# Fitting an antibody Fv to a heavy metal transport protein

A histidine lying between two cysteines was the most distinctive residue of this site on a heavy metal transport/detoxification protein from Pasteurellaceae (the sequence may be one domain of it).

Target: MKTTVLALSELSCQHCVKSVQKVLEGIADVKRAEVSLDKAIIEGEVDPQVLINAIVEAGYQARLADEAK

Starting Fv: VH: EVQLVESGGDLVKPGGSLKLSCAASGFTFSSYFMSWVRQTPDKRLEWVATITRDGSNTYYPDTVKGRFTISRDNAKNTLYLQMSSLKSEDTAMYYCTRIDHLDGGPMLVYLYWGQGTSVTVSS VL: NIMMTQSPSSLAVSAGEKVTMNCKSSQSLLDDDVGMSRLAWYQQKPGQSPKLLIYWASTRYSGVPDRFTGSGSGTDFTLTISSVQTEDLAVYYCHQNIRVSQSTFGGGTKLEIK

Modelled complex:
């Protein structure tokens, strides 16, 4: 099971967290997404760039976290 | 306090190129997605380009994709729009806008706009 | 792409009259978590840049007089000015930007004051 950890910027409320969570859960092959104000932890065989692009499309910035290595 | 000041608009011939600039002040420029929005002579507003905070992603409508490039220099607090292969349909007032999450929520708005810079594409 | 359609394209009224203008989106703008629609209204007075007037379909931005009321949900939206003032002469635009890659304005409604 592949786990991807993304660092998130500028999430300031639970509606934003929920918005990002819905975006990630809507991606095919995402098995689980756990989102907080500063990161997302995604389980599933998905290209990390697909995950990042979806979050950016919602108006947030995301990048791979160093800890996920 | 927040200011966006566009420059670089000019009269150019079809097929020509032009680079627009937007000087930002009064806020942390690198913390915001930025956009260009244009207003054509018939007063319609059209989104032209969006760039992420660090410039890692850019987005364009099909009408300008491949001809326009949005970029930013966060050290200079400046947003750019490089336009090439210009057409008469590109004649417009070009606005620099800041994208905001009002009240920290998920909705995106254009909260601040510059005064615009005028581009005319004519033979 | 989400298309935005405004009507009427223009209207003229006397000061003090009520004005209603409409906006329709080709897809629902409803955010079912928040329970509100991701629809904004902008006002552009002659010689000025657009300014945010309404967001979340019905929430007035700071400093916007209460004579401006946004209403509607999903795909059908209305901006109402209950008693038009001479300074309300402007073009009004509805707008959606659910995704940063898909920003769409309506064609505008021009309001003139007689």
């Amino acid at each position: 099971m592949k786990t991807t950890v993304l660092a998130l910027s500028e999430l300031s409320c639970q509606h934003c967290v929920k918005s990002v969570q819905k975006v990630l859960e809507g991606i095919a092959d995402v098995k689980r997404a756990e989102v907080s104000l500063d990161k997302a932890i995604i389980e599933g065989e998905v290209d990390p760039q697909v995950l990042i692009n979806a979050i950016v499309e919602a108006g947030y910035q995301a990048r791979l976290a160093d800890e996920a290595k | 306090e927040v200011q966006l000041v566009e420059s670089g608009g000019d009269l150019v011939k079809p097929g020509g190129s032009l680079k627009l600039s937007c000087a930002a002040s009064g806020f942390t420029f690198s913390s915001y997605f930025m956009s260009w929005v244009r207003q054509t002579p018939d007063k319609r507003l059209e989104w032209v380009a969006t760039i992420t905070r660090d410039g890692s992603n850019t987005y364009y409508p099909d009408t300008v994709k491949g001809r326009f490039t949005i970029s930013r220099d966060n050290a200079k607090n400046t947003l750019y729009l490089q336009m090439s292969s210009l057409k008469s349909e590109d004649t417009a007032m070009y606005y620099c806008t800041r994208i905001d999450h009002l009240d920290g929520g998920p909705m995106l708005v254009y909260l601040y706009w510059g005064q615009g810079t005028s581009v005319t594409v004519s033979s | 792409n989400i298309m935005m359609t405004q009507s009427p394209s223009s209207l003229a009224v006397s000061a003090g009259e009520k004005v209603t203008m409409n906006c329709k989106s080709s897809q629902s703008l409803l955010d079912d978590d928040v329970g509100m629609s991701r629809l904004a209204w902008y006002q552009q007075k002659p010689g000025q840049s657009p300014k945010l007037l309404i967001y979340w379909a019905s929430t007035r931005y700071s400093g916007v007089p209460d004579r401006f009321t946004g209403s509607g949900s999903g795909t059908d939206f209305t901006l109402t000015i209950s008693s038009v003032q001479t300074e309300d002469l402007a073009v009004y635009y509805c707008h959606q930007n659910i995704r940063v890659s898909q920003s769409t304005f309506g064609g505008g409604t021009k309001l003139e004051i007689k």

All structures and all reported gains, losses and neutral effects were computed, not measured. Numbering runs sequentially along each chain. Antibody residues carry VH or VL, and unprefixed residues belong to the target.

That histidine, H15, sat in a helix, approached by VH CDR-H3 and VL CDR-L1. The Fv also covered a second helix, carrying V56, E57 and A58, the following loop at G59 and Y60, and strand residue Q61. Each candidate was built on and compared with the incumbent, the best design so far.

## 1. VH position 108

Replacing L with Y at VH position 108, in CDR-H3, was predicted to diminish binding sharply. The leucine had rested against G59, whose lack of a side chain lets neighbours approach the backbone. Tyrosine gave no reliable pose, perhaps because its ring needed more room.

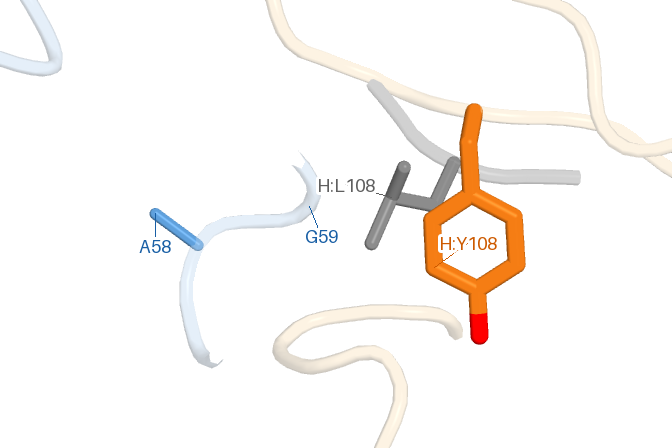
VH L to Y at position 108 near A58 and G59, with the old side chain gray, the new one orange and target residues blue. Only one of the repeated predictions is pictured each time, with dashes for its possible hydrogen bonds; the description keeps to bonds found in a majority of the models.

## 2. VH position 106

P to Y at VH position 106, also in CDR-H3, brought a large predicted loss of binding. Proline had lain against H15, and the new complex could not be modelled with confidence. Added bulk or lost loop rigidity may have been responsible.

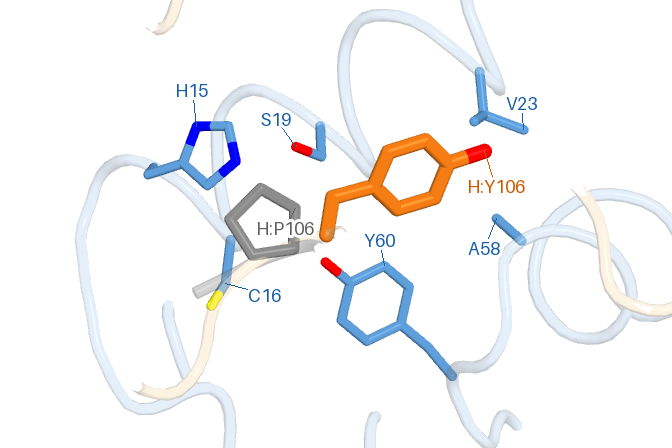
VH P to Y at position 106, with H15, C16, S19 and nearby target residues.

## 3. VH positions 53 and 57

Two CDR-H2 replacements, R to S at VH position 53 and N to Y at VH position 57, were together predicted to boost binding. Arginine had touched E10 and Q61, whereas serine simply hydrogen-bonded to Q61. Asparagine had bonded to N53 and touched V56; tyrosine reached farther along that helix, covering I52 and V56 and bonding to Q49.

An aromatic ring suits such a hydrophobic patch, but neither replacement could be credited alone. Although several CDR-H3 contacts dropped away, both replacements entered the incumbent.

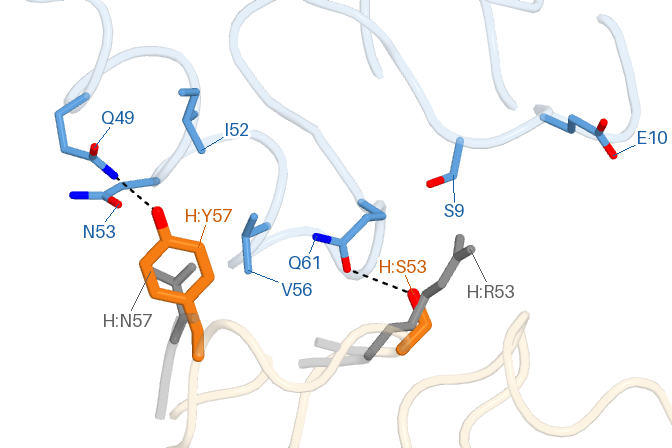
VH R to S at position 53 and N to Y at position 57, with E10, Q49, I52, N53, V56 and Q61.

## 4. VH position 53

S to P at VH position 53 was predicted to boost binding, and was kept. The ring nestled against Q61, and the hydrogen bonds to that residue from VH S53, D54 and S56 disappeared. Meanwhile VH G104, P106 and L108 regained S12, H15 and G59, respectively. Proline restricts the backbone, so it may have set CDR-H2 in a shape that seated the whole Fv better.

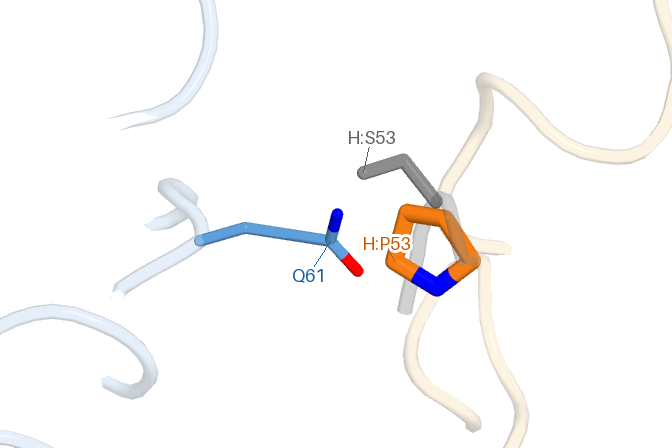
VH S to P at position 53 beside Q61.

## 5. VH position 54 and VL position 99

Combining D to P at VH position 54 with R to S at VL position 99 diminished predicted binding. Either residue at VH 54 only grazed Q61. In CDR-L3, a salt bridge to E57 became a neutral hydrogen bond, and elsewhere VH L108 left G59. Losing the charge pair was a plausible cause, though the extra proline could also have strained CDR-H2.

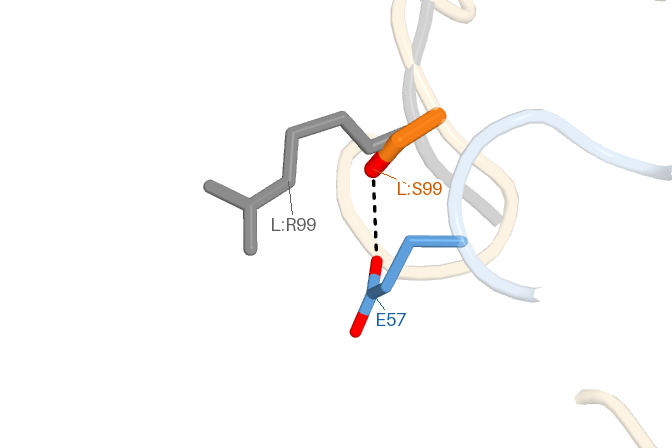
VL R to S at position 99 beside E57.

## 6. VH position 33

With F to L at VH position 33, in CDR-H1, predicted binding fell steeply. Phenylalanine had spanned V56, G59 and Y60, while leucine reached only G59. VL D33 also shifted from H15 and K18 to K22. This surface seemed to need a broad, flat ring more than hydrophobicity alone.

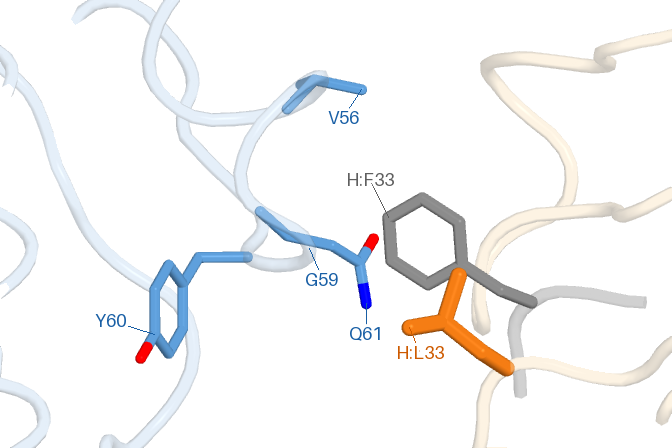
VH F to L at position 33, with V56, G59, Y60 and Q61.

## 7. VH position 53

P to N at VH position 53 was predicted to diminish binding greatly. Asparagine still touched Q61, but VH G104 lost S12, VH L108 lost G59 and VL D33 lost its bond to H15. These distant changes suggested that proline helped position the other loops.

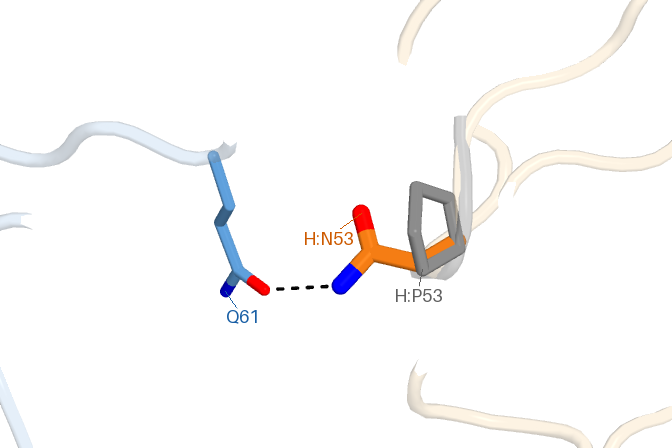
VH P to N at position 53 next to Q61.

## 8. VH position 101

A large drop in predicted binding followed H to Y at VH position 101, in CDR-H3. Histidine had hydrogen-bonded to the G59 backbone while leaning on G59 and Y60. Tyrosine yielded no trustworthy pose. It can also donate a hydrogen bond, but its longer, rigid shape may have misplaced the donor.

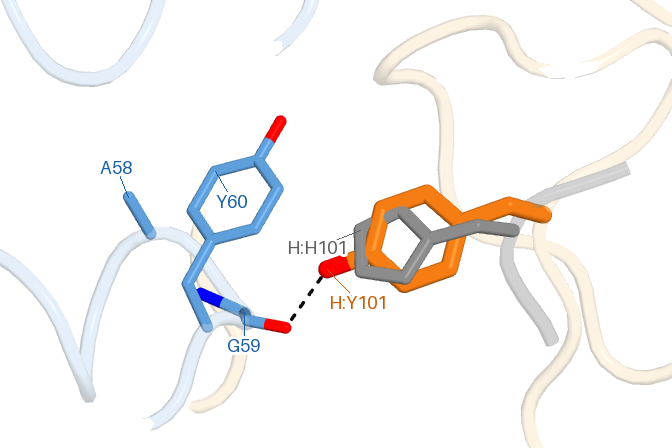
VH H to Y at position 101, with A58, G59 and Y60.

## 9. VH position 108

L to I at VH position 108 was expected to diminish binding. Leucine's contact with G59 gave way to a glancing touch on A58, and VL D33 and VL R38 lost their hydrogen bonds to H15 and S19. The two side chains are isomers, so branching nearer the backbone probably spoiled the fit.

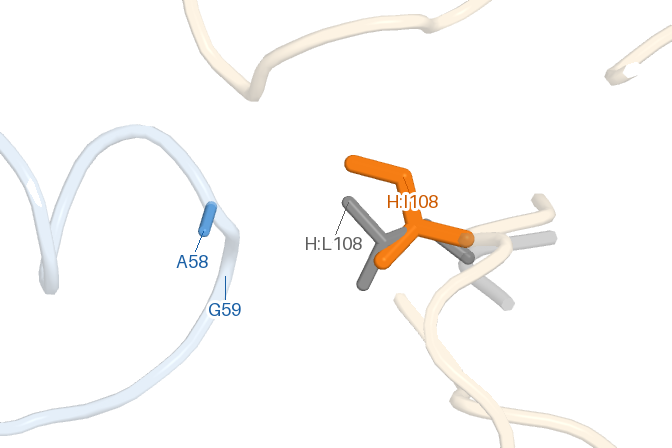
VH L to I at position 108 near A58 and G59.

## 10. VH position 101

H to P at VH position 101 was predicted to diminish binding severely. Proline, which has no hydrogen-bond donor, kept no lasting contact where histidine had held G59 and Y60. VH F33 also lost Y60, and VL R38 lost S19.

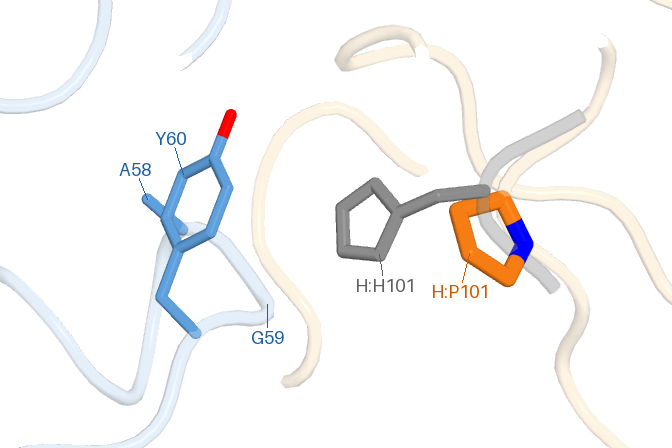
VH H to P at position 101, with A58, G59 and Y60.

## 11. VH position 101

H to R at VH position 101 gave a predicted boost in binding. Arginine preserved histidine's contacts and added hydrogen bonds to the A58 backbone and to Y60. Helix ends often expose backbone carbonyls, which a positive guanidinium group on a flexible chain is well suited to meet. This candidate became the incumbent.

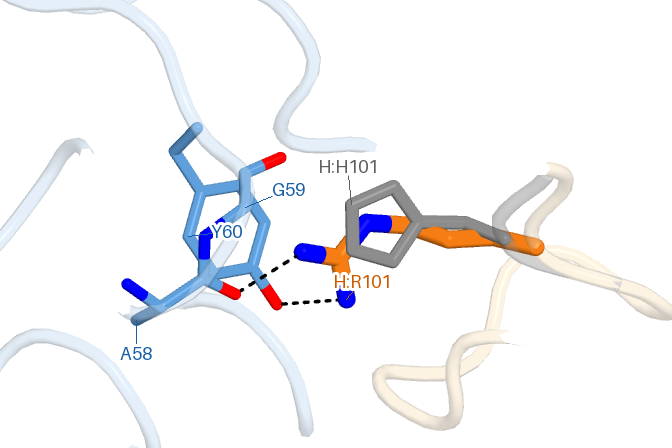
VH H to R at position 101 alongside A58, G59 and Y60.

## 12. VH position 101 and VL position 32

R to I at VH position 101, paired with D to E at VL position 32, was predicted to diminish binding heavily. No dependable pose emerged. Isoleucine could not supply arginine's hydrogen bonds, and the longer glutamate might have disturbed the CDR-L1 salt bridge to K22. Their separate effects remained unknown.

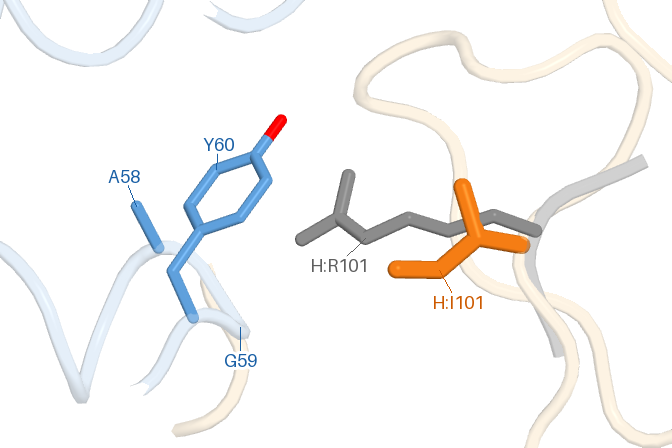
VH R to I at position 101, laid onto the earlier design's pose, with A58, G59 and Y60.

## 13. VH position 53

Predicted binding declined with P to F at VH position 53. The larger ring touched E10 as well as Q61, but VH F33 lost Y60 and VH Y57 lost I52. The local gain apparently came at the expense of neighbouring aromatic contacts.

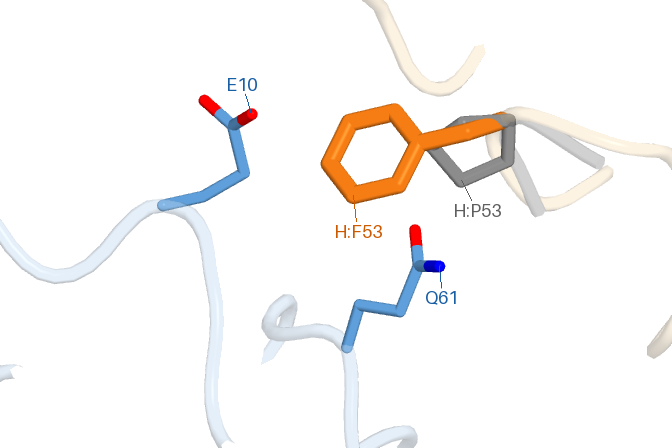
VH P to F at position 53, with E10 and Q61.

## 14. VH position 104

G to Y at VH position 104, in CDR-H3, left predicted binding essentially unchanged. Glycine's backbone had hydrogen-bonded to S12, whereas tyrosine only brushed S12, C13 and C16. The position seemed to tolerate bulk without rewarding it, and the incumbent kept glycine.

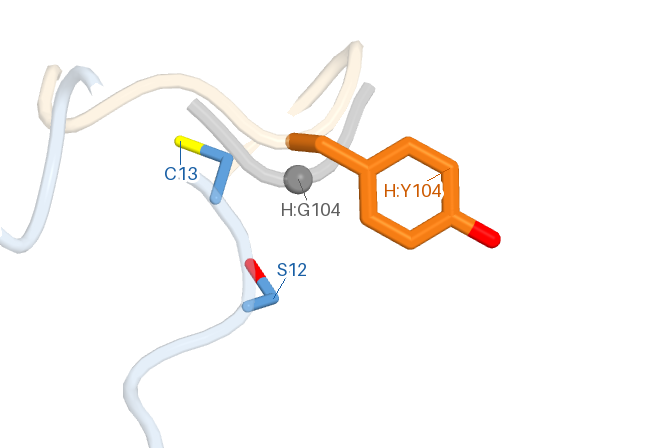
VH G to Y at position 104 near S12 and C13.

## 15. VH position 101

R to M at VH position 101 was predicted to diminish binding by a wide margin. Methionine still lay against G59 and Y60, but the hydrogen bonds to A58, G59 and Y60 vanished, as did the one from VL R38 to S19. A long, flexible side chain appeared insufficient without a polar tip.

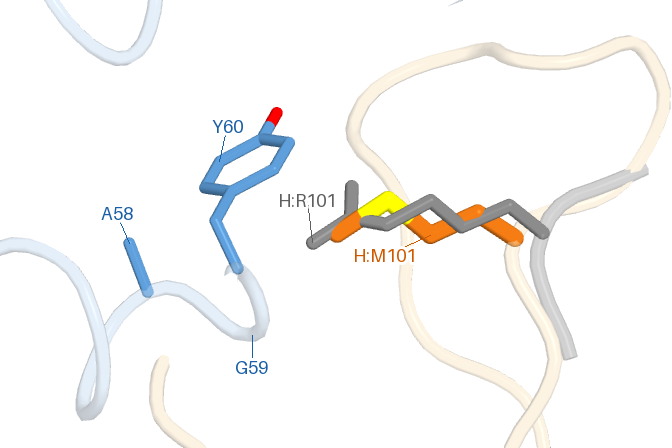
VH R to M at position 101, with A58, G59 and Y60.

## 16. VH position 53

P to K at VH position 53 diminished computed binding. Lysine kept the Q61 contact and formed a salt bridge with E10, while VH Y57 lost I52. The new charge pair apparently did not make up for giving up proline's compact, constrained shape.

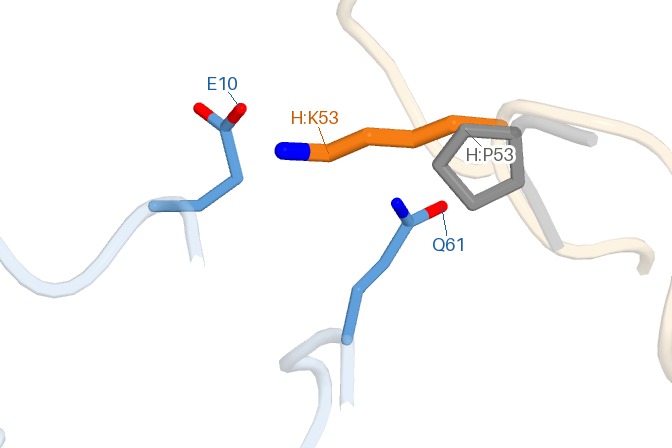
VH P to K at position 53, with E10 and Q61.

## 17. VL position 101

S to D at VL position 101, in CDR-L3, made little difference to predicted binding. Serine's hydrogen bond to E57 gave way to like charges close together, and VL D32 lost its salt bridge to K22. The contacts did not explain why this cost so little. Serine stayed.

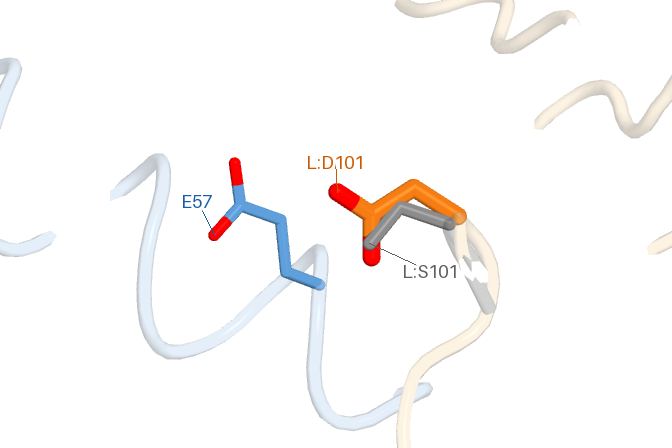
VL S to D at position 101 beside E57.

## What the predictions favored

Candidate 11 was the best overall, with a confidently modelled interface and much stronger predicted binding than the start. It differed only in VH: R to P at position 53, N to Y at position 57 and H to R at position 101.

Final Fv: VH: EVQLVESGGDLVKPGGSLKLSCAASGFTFSSYFMSWVRQTPDKRLEWVATITPDGSYTYYPDTVKGRFTISRDNAKNTLYLQMSSLKSEDTAMYYCTRIDRLDGGPMLVYLYWGQGTSVTVSS VL: NIMMTQSPSSLAVSAGEKVTMNCKSSQSLLDDDVGMSRLAWYQQKPGQSPKLLIYWASTRYSGVPDRFTGSGSGTDFTLTISSVQTEDLAVYYCHQNIRVSQSTFGGGTKLEIK

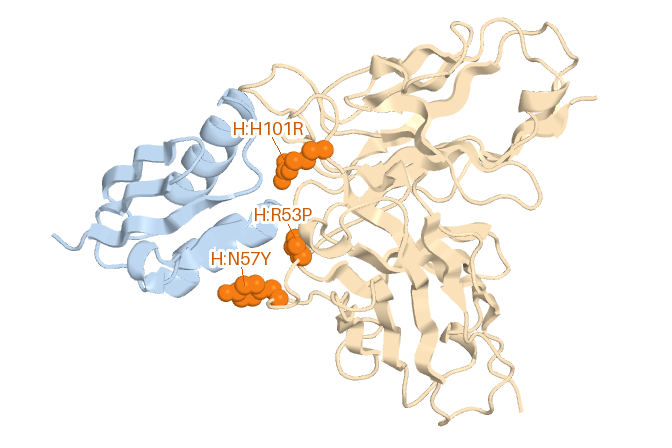
The whole final complex, with the target pale blue, the Fv pale orange and side chains that differ from the start as orange spheres.

The predictions favored close coverage of the target from V56 to Q61. That meant a flat aromatic at VH 33, leucine at VH 108 against G59, proline at VH 53 beside Q61, and a hydrogen-bond donor at VH 101, best supplied by arginine. VH Y57 extended the coverage to I52 and Q49, though it was never tested alone.

Around H15, the best model used compact VH P106 and VL V34, with polar partners in VL D33 for H15, VL R38 for S19 and VL D32 for K22. VH Y59 and VL CDR-L3 held E57.

The predictions argued against tyrosine at VH 101, 106 or 108, nonpolar residues at VH 101, leucine at VH 33, isoleucine at VH 108, and trading the VH 53 proline for extra reach toward E10.